Q: The target is a PAS domain S-box protein from Leptospira ellinghausenii, possibly a single domain of it: MLDASIKMALKLFRANQKLKESEEKFMKAFHFTPTPMAIHDFSNRNVFVDCNKAFESIIGYSKDEIIGKTALELGLYVNLEERNEFLNILKEQGFVRNFRNTLKTKAGKELIRYLSLSQMTISNKEHIFSVQTESPIEFFDK

The starting minibinder has 90 residues: SSLRSLYTLLGILFEAELEMQEVVKDEDLSLEEKFEKADAIFKEAKAEADEKIEKYLADGEITKNDVATVDIAFYAVENQVRRMIERANQ

Predicted complex (target, then binder):
């Protein structure tokens, strides 16, 4: 009985350590990759829950200004019909690839970007992973 | 889906990105050599990730949406590296 309880506790500890190590590795790379990325809480009005430095640089807002806000509240989408369209695609198939749209930065500059989105579940809550690129992502070759 | 499995897949990508960034910065490489080396690094990482994706899907550890997330991340990074190579040789 005691030996089995110790084995279970060690198993849980090791599993938690491996998850923590994977999270730290991901978070370091996520924040420093030059590819603009963000994570939204799909179950909570698509508020930003994380973004990387490349994303901050493109839109001109700091992470502190972004987290907890929606893209609508930040005024990031010039054309709301485009936003409704890619959100509908996301809901229907779980991902969006290379949706051309216009972003508006904090300084008011308008940028044409290609948006790719996917739904993912984190801790039983639906999230959105987003990527913004200057040109369409090429997904072929395998 | 298993967070560990998803982060493992994305970790493979970001380690490959670090290697590709060293290729971009290598002033001793020609434009063609940079593309060739970066492509080899990317393809090896993608093959490793695809093998794990097959296993994780079969085991129920990730979903098709998780696969879409990994694919978007992989090709977005590859496309960004290609642009960086082009700019480094301008």

Where do they meet?

A: Binder helix 1 lies along a target helix bearing Lys25, Phe26 and Ala29. Binder helix 3 crosses the target's strands near Phe129 and follows its loop from Glu134 onward. All structures and binding outcomes here come from computation, with nothing measured.

Q: What do Y7Q, Y75L and A76M do to the starting design?

A: Predicted binding is far weaker. Originally, binder Tyr7 rests against target Ser22, Glu23 and Phe26, while binder Tyr75 meets target Phe139 and Ala76 meets target Ile137. The variant cannot be placed reliably, so lost aromatic packing and crowding by methionine are only possible explanations.

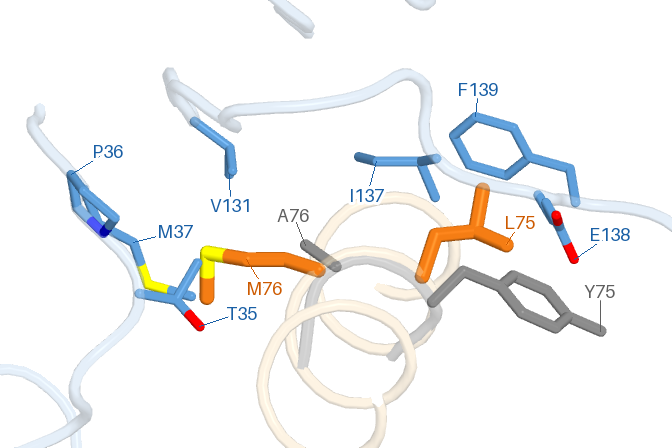
Y75L and A76M are laid onto the earlier pose near target Ile137 and Phe139, with old side chains gray, new ones orange and target residues blue. Throughout, dashed lines are the polar contacts of just the one model drawn; the description keeps to bonds found in a majority of the models.

Q: And F14W, A76G and N79P?

A: This design scores below the start. Binder Trp14 keeps target Phe26, Ala29 and Met37 but loses Phe30 and Thr33, while the Gly76 backbone hydrogen-bonds to target Thr35. Proline gives up binder Asn79's contacts with target Ile137 and the Glu138 backbone, and may also distort helix 3.

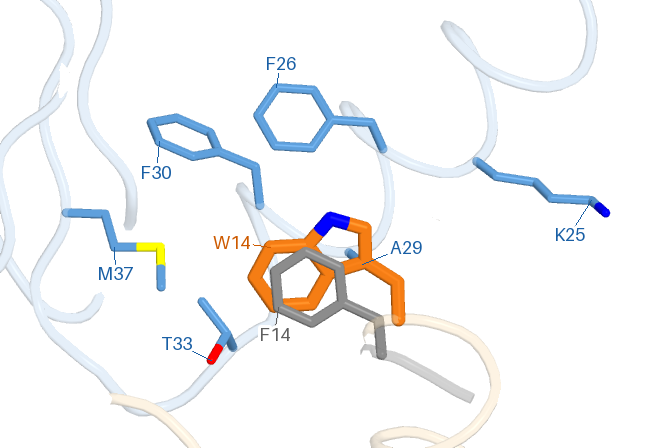
F14W is shown among target Phe26, Ala29, Phe30, Thr33 and Met37.

Q: How about A73M with M84E?

A: It is predicted to bind more weakly than the start. Binder position 73 still sits against target Phe129, and position 84 still only grazes target Pro34, so the contacts leave the drop unexplained.

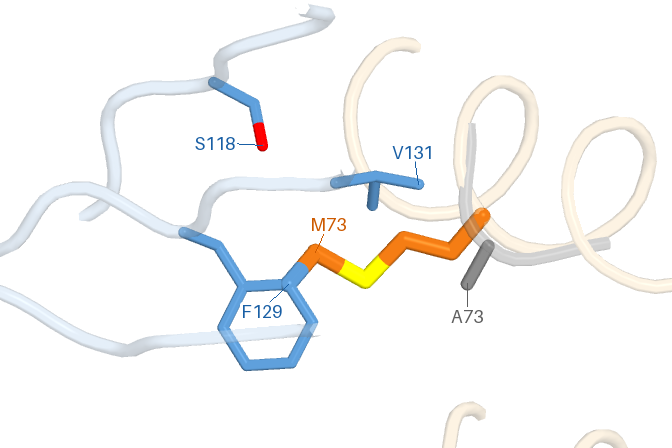
A73M appears beside target Ser118, Phe129 and Val131.

Q: What comes of D66N and N79L?

A: Predicted binding is about the same, so the start remains the running best. Binder position 66 stays peripheral. Leu79 keeps target Ile137 and exchanges a hydrogen bond to the target's Glu138 backbone for contact with its Thr133, perhaps an even trade.

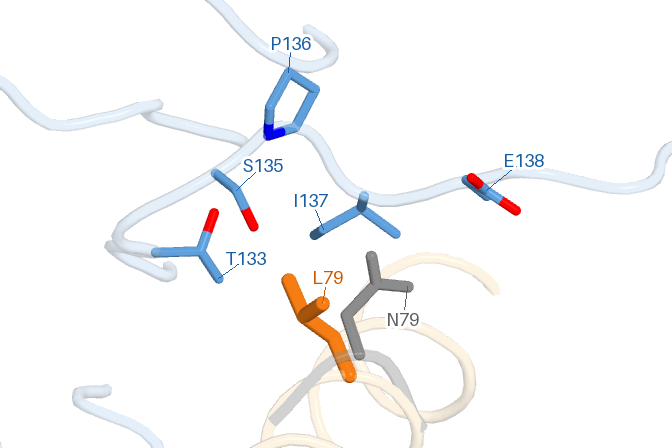
N79L is shown with target Thr133, Ile137 and Glu138.

Q: What about L6K and D66E?

A: The pair scores below the start. Both binder positions previously just brush target Met120; the longer side chains now lie against it and hydrogen-bond to the target's Thr121 backbone. Drawing charged groups out of water may cost more than those bonds return.

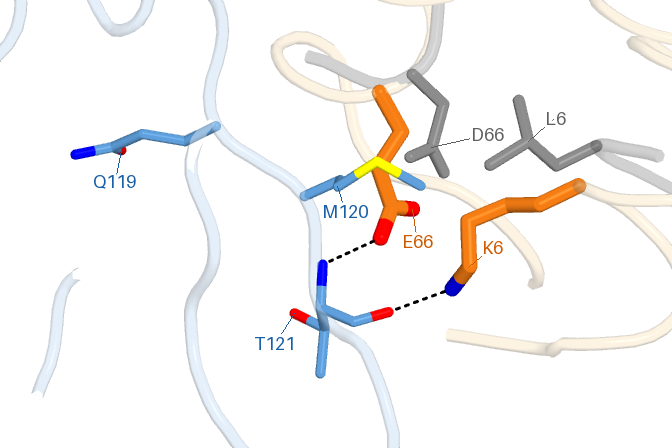
D66E and L6K are drawn near target Gln119, Met120 and Thr121.

Q: And D71E with E78Q?

A: This design is predicted to bind more tightly and becomes the running best, carrying both swaps forward. In helix 3, binder Asp71's salt bridge to target Arg97 gives way to glancing contacts with target Arg97 and Phe139. Position 78, previously without a lasting contact, skims target Phe140 and Lys142, and binder Arg82 meets that lysine despite their like charges. These contacts offer no clear reason for the gain.

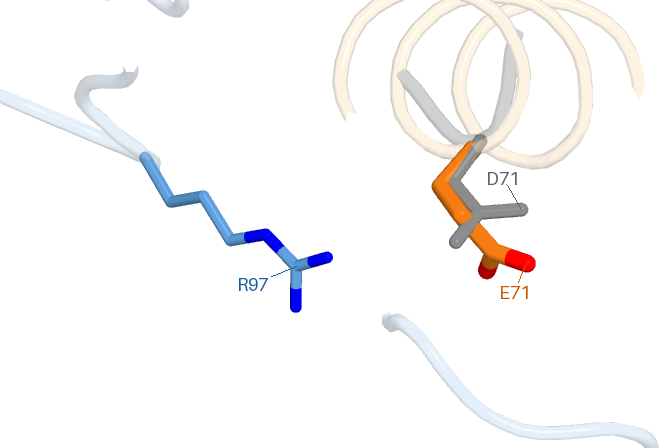
D71E is shown with target Arg97.

Q: On that background, what do K43Y and A73M do?

A: Predicted binding is weaker. In helix 2, binder Lys43 hydrogen-bonds to the target's Lys142 backbone, whereas tyrosine only grazes target Phe140. Met73 reaches target Met37 as well as Phe129. Both designs with A73M fall back, suggesting limited room there, though neither isolates it.

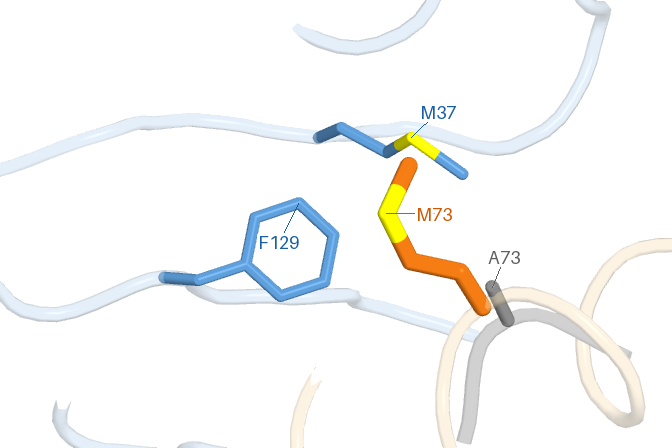
A73M appears with target Met37 and Phe129.

Q: How do L3S, A73R and Y75W fare?

A: They score below the running best. Binder position 3 stays marginal. Arg73 brings a charged side chain against the target's nonpolar Met37 and Phe129, probably a poor match. Trp75 retains target Phe139 and Phe140 but lacks tyrosine's hydrogen bond to target Asp141, and binder Asn79 lets go of target Ile137 and Glu138.

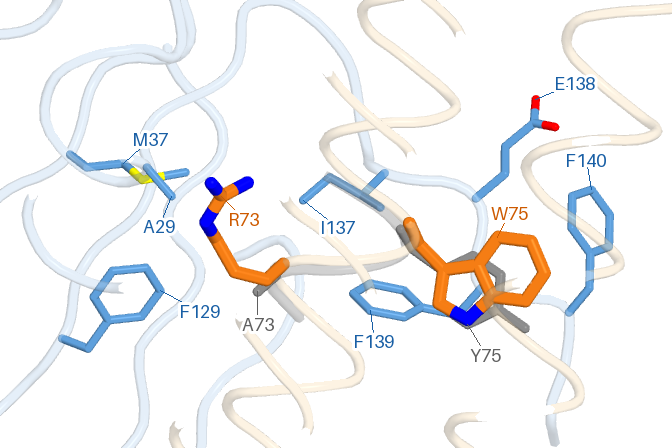
Y75W and A73R are shown with target Met37, Phe129, Phe139 and Phe140.

Q: What happens with F14A, E71L and R82H?

A: The design is predicted to bind more weakly. Binder Phe14 covers target Phe26, Ala29, Thr33 and Met37, while alanine meets only target Lys25. Leu71 lies against the target's charged Asp141, and His82 loses target Lys142. Uncovering the largely hydrophobic patch is a plausible cause, but any of the swaps could contribute.

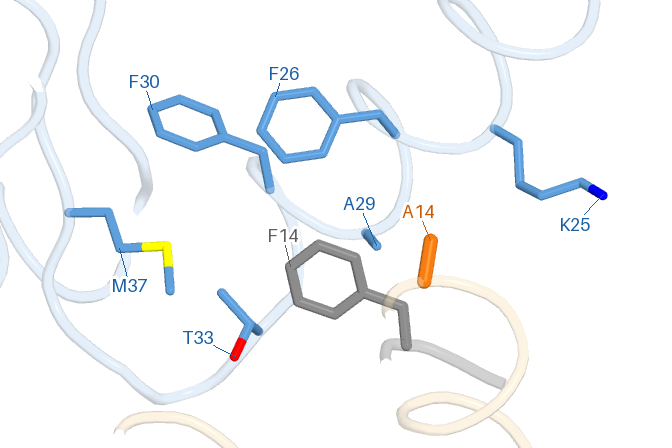
F14A is drawn among target Lys25, Phe26, Ala29, Thr33 and Met37.

Q: And F14W, E15D and A76G?

A: Predicted binding is stronger, and all three swaps join the running best. Binder Trp14 keeps only target Ala29 from phenylalanine's patch, and Asp15 preserves the salt bridge to target Lys25. Gly76 only brushes target Ile137, where alanine sat firmly, while binder Asn79 gains target Thr133 and a hydrogen bond to Ser135 but loses its bond to Glu138. Removing the methyl may let that target loop settle differently. F14W and A76G scored lower alongside N79P, which casts suspicion on the proline, although other residues differ too.

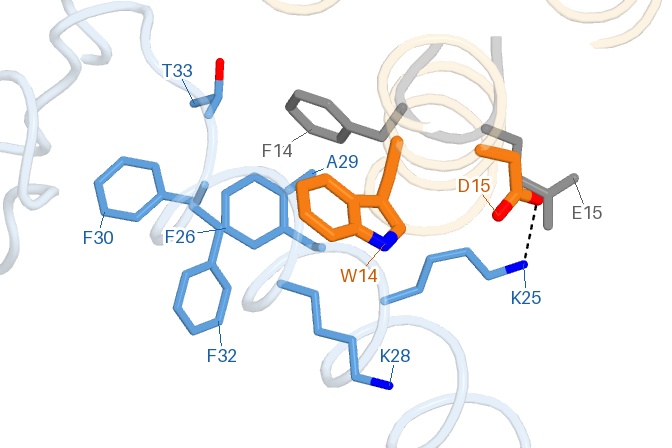
F14W and E15D are shown near target Lys25, Phe26, Ala29 and Thr33.

Q: From there, what about Q78R, N79D and M84Q?

A: This scores below the running best. Binder Arg78 and Asp79 both hydrogen-bond to the target's Glu138 backbone, but Asn79's bonds to target Ser135 and the Pro136 backbone disappear. Aspartate lacks asparagine's side-chain hydrogen-bond donor, which may matter here. Gln84 also loosens methionine's contact with target Pro34.

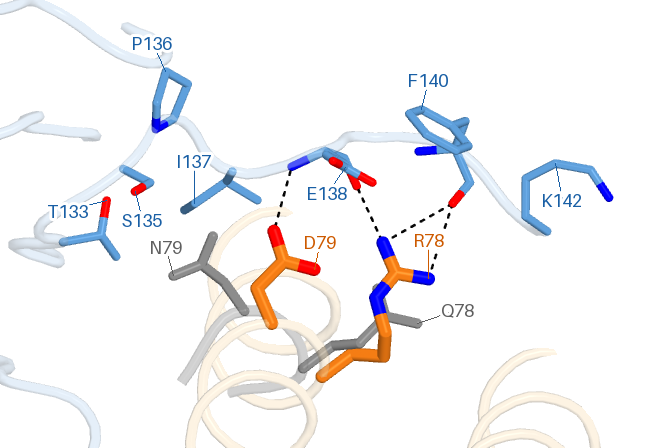
N79D and Q78R appear beside target Ser135, Pro136, Ile137 and Glu138.

Q: What if Q78R comes with L10F?

A: Predicted binding is essentially unchanged, and neither swap is kept. Binder Phe10 adds target Phe129 to leucine's contact with target Phe26. Arg78 hydrogen-bonds to the backbone at target Glu138 and Phe140, which glutamine only skims. The extra contacts bring no evident net benefit.

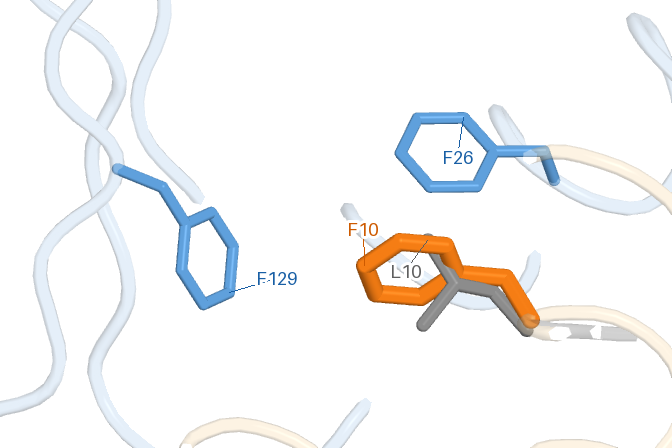
L10F is shown with target Phe26 and Phe129.

Q: And T8L, Q78R and N79D?

A: Together they are predicted to bind more weakly. Binder position 8 hardly reaches target Ser22 either way. Asp79 again loses asparagine's hydrogen bonds, and though it bonds to the target's Glu138 backbone, it sits near that residue's negative charge. Since Q78R is tolerated alongside L10F, N79D is the likelier liability.

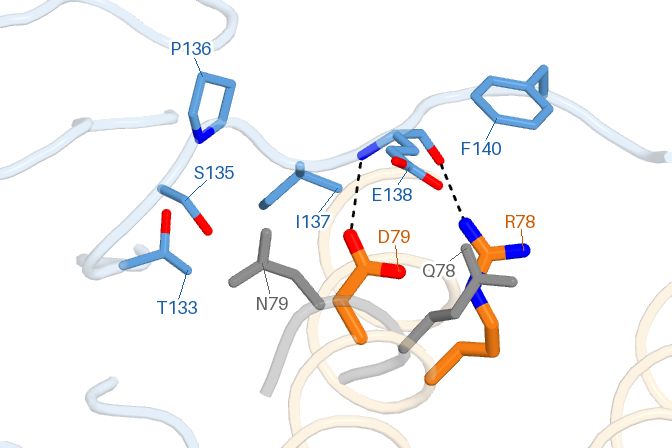
N79D and Q78R are drawn with target Ser135, Pro136, Glu138 and Phe140.

Q: What do L6I, E17F and E27K give?

A: A design that scores far below the running best. Binder Ile6 loses a faint contact with target Met120, and loop position 27 has no lasting partner before or after. Phe17 lies against target Thr33 and Pro34 but cannot make Glu17's hydrogen bond to that threonine, making it the main suspect.

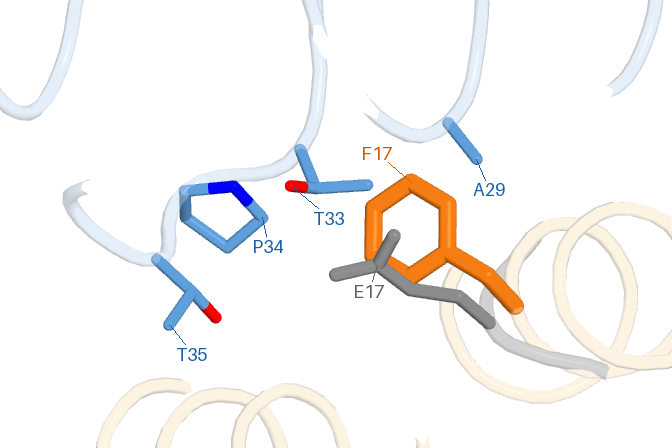
E17F is shown beside target Ala29, Thr33, Pro34 and Thr35.

Q: How does E17F do with N79D?

A: Predicted binding is far weaker. Binder Phe17 again forfeits the hydrogen bond to target Thr33, and Asp79 keeps only a light touch on target Thr133, Ser135 and Pro136. Both contacting helices lose a polar anchor, which could account for the large fall.

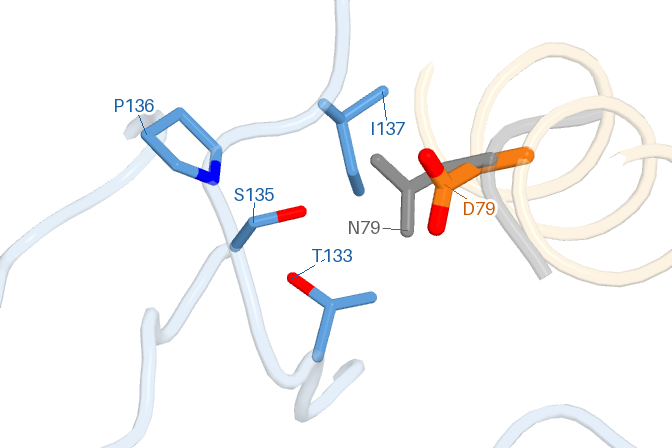
N79D appears with target Thr133, Ser135, Pro136 and Ile137.

Q: And D15F, E17Q and R83E?

A: This design is predicted to bind far more weakly. Binder Phe15 touches target Lys25 without aspartate's salt bridge, and Gln17 touches target Thr33 without glutamate's hydrogen bond. Glu83 bonds to target Ser135, which arginine only grazes, but approaches the target's negative Glu134. Any of these changes in charge may contribute.

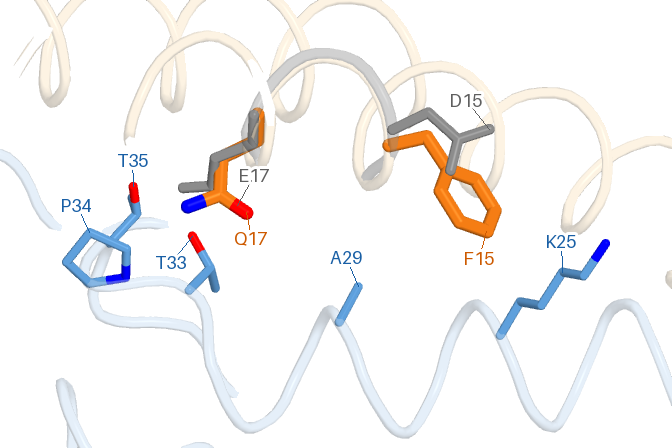
E17Q and D15F are shown near target Lys25, Ala29 and Thr33.

Q: Which design is best overall?

A: The one carrying F14W, E15D, D71E, A76G and E78Q. Its predicted binding is far stronger than the start's, and its interface is modelled with confidence.

Its sequence is: SSLRSLYTLLGILWDAELEMQEVVKDEDLSLEEKFEKADAIFKEAKAEADEKIEKYLADGEITKNDVATVEIAFYGVQNQVRRMIERANQ

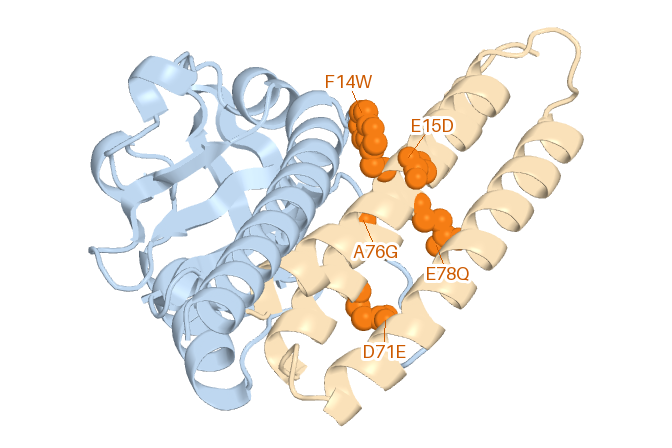
The whole complex shows the target in pale blue and the binder in pale orange, with side chains that differ from the start as orange spheres.

Q: What does this target want from a binder?

A: The predictions favor hydrophobic packing flanked by polar anchors, though grouped swaps make each assignment an inference. On binder helix 1, that means Tyr7 and Leu10 against target Phe26, an aromatic at 14 by target Ala29, an acid at 15 for target Lys25, and Glu17 for target Thr33. Every design replacing Glu17 scores far lower.

On helix 3, binder Thr69 and Ile72, never varied, sit on the target's strands, and Tyr75 meets target Phe139 and Phe140. The predictions favor small residues at binder positions 73 and 76, Glu71 together with Gln78, and Asn79 against the target loop, although leucine there appears tolerated in the starting design. They argue against bulk at 73, aspartate or proline at 79, and stripping the aromatic rings from 7, 14 and 75.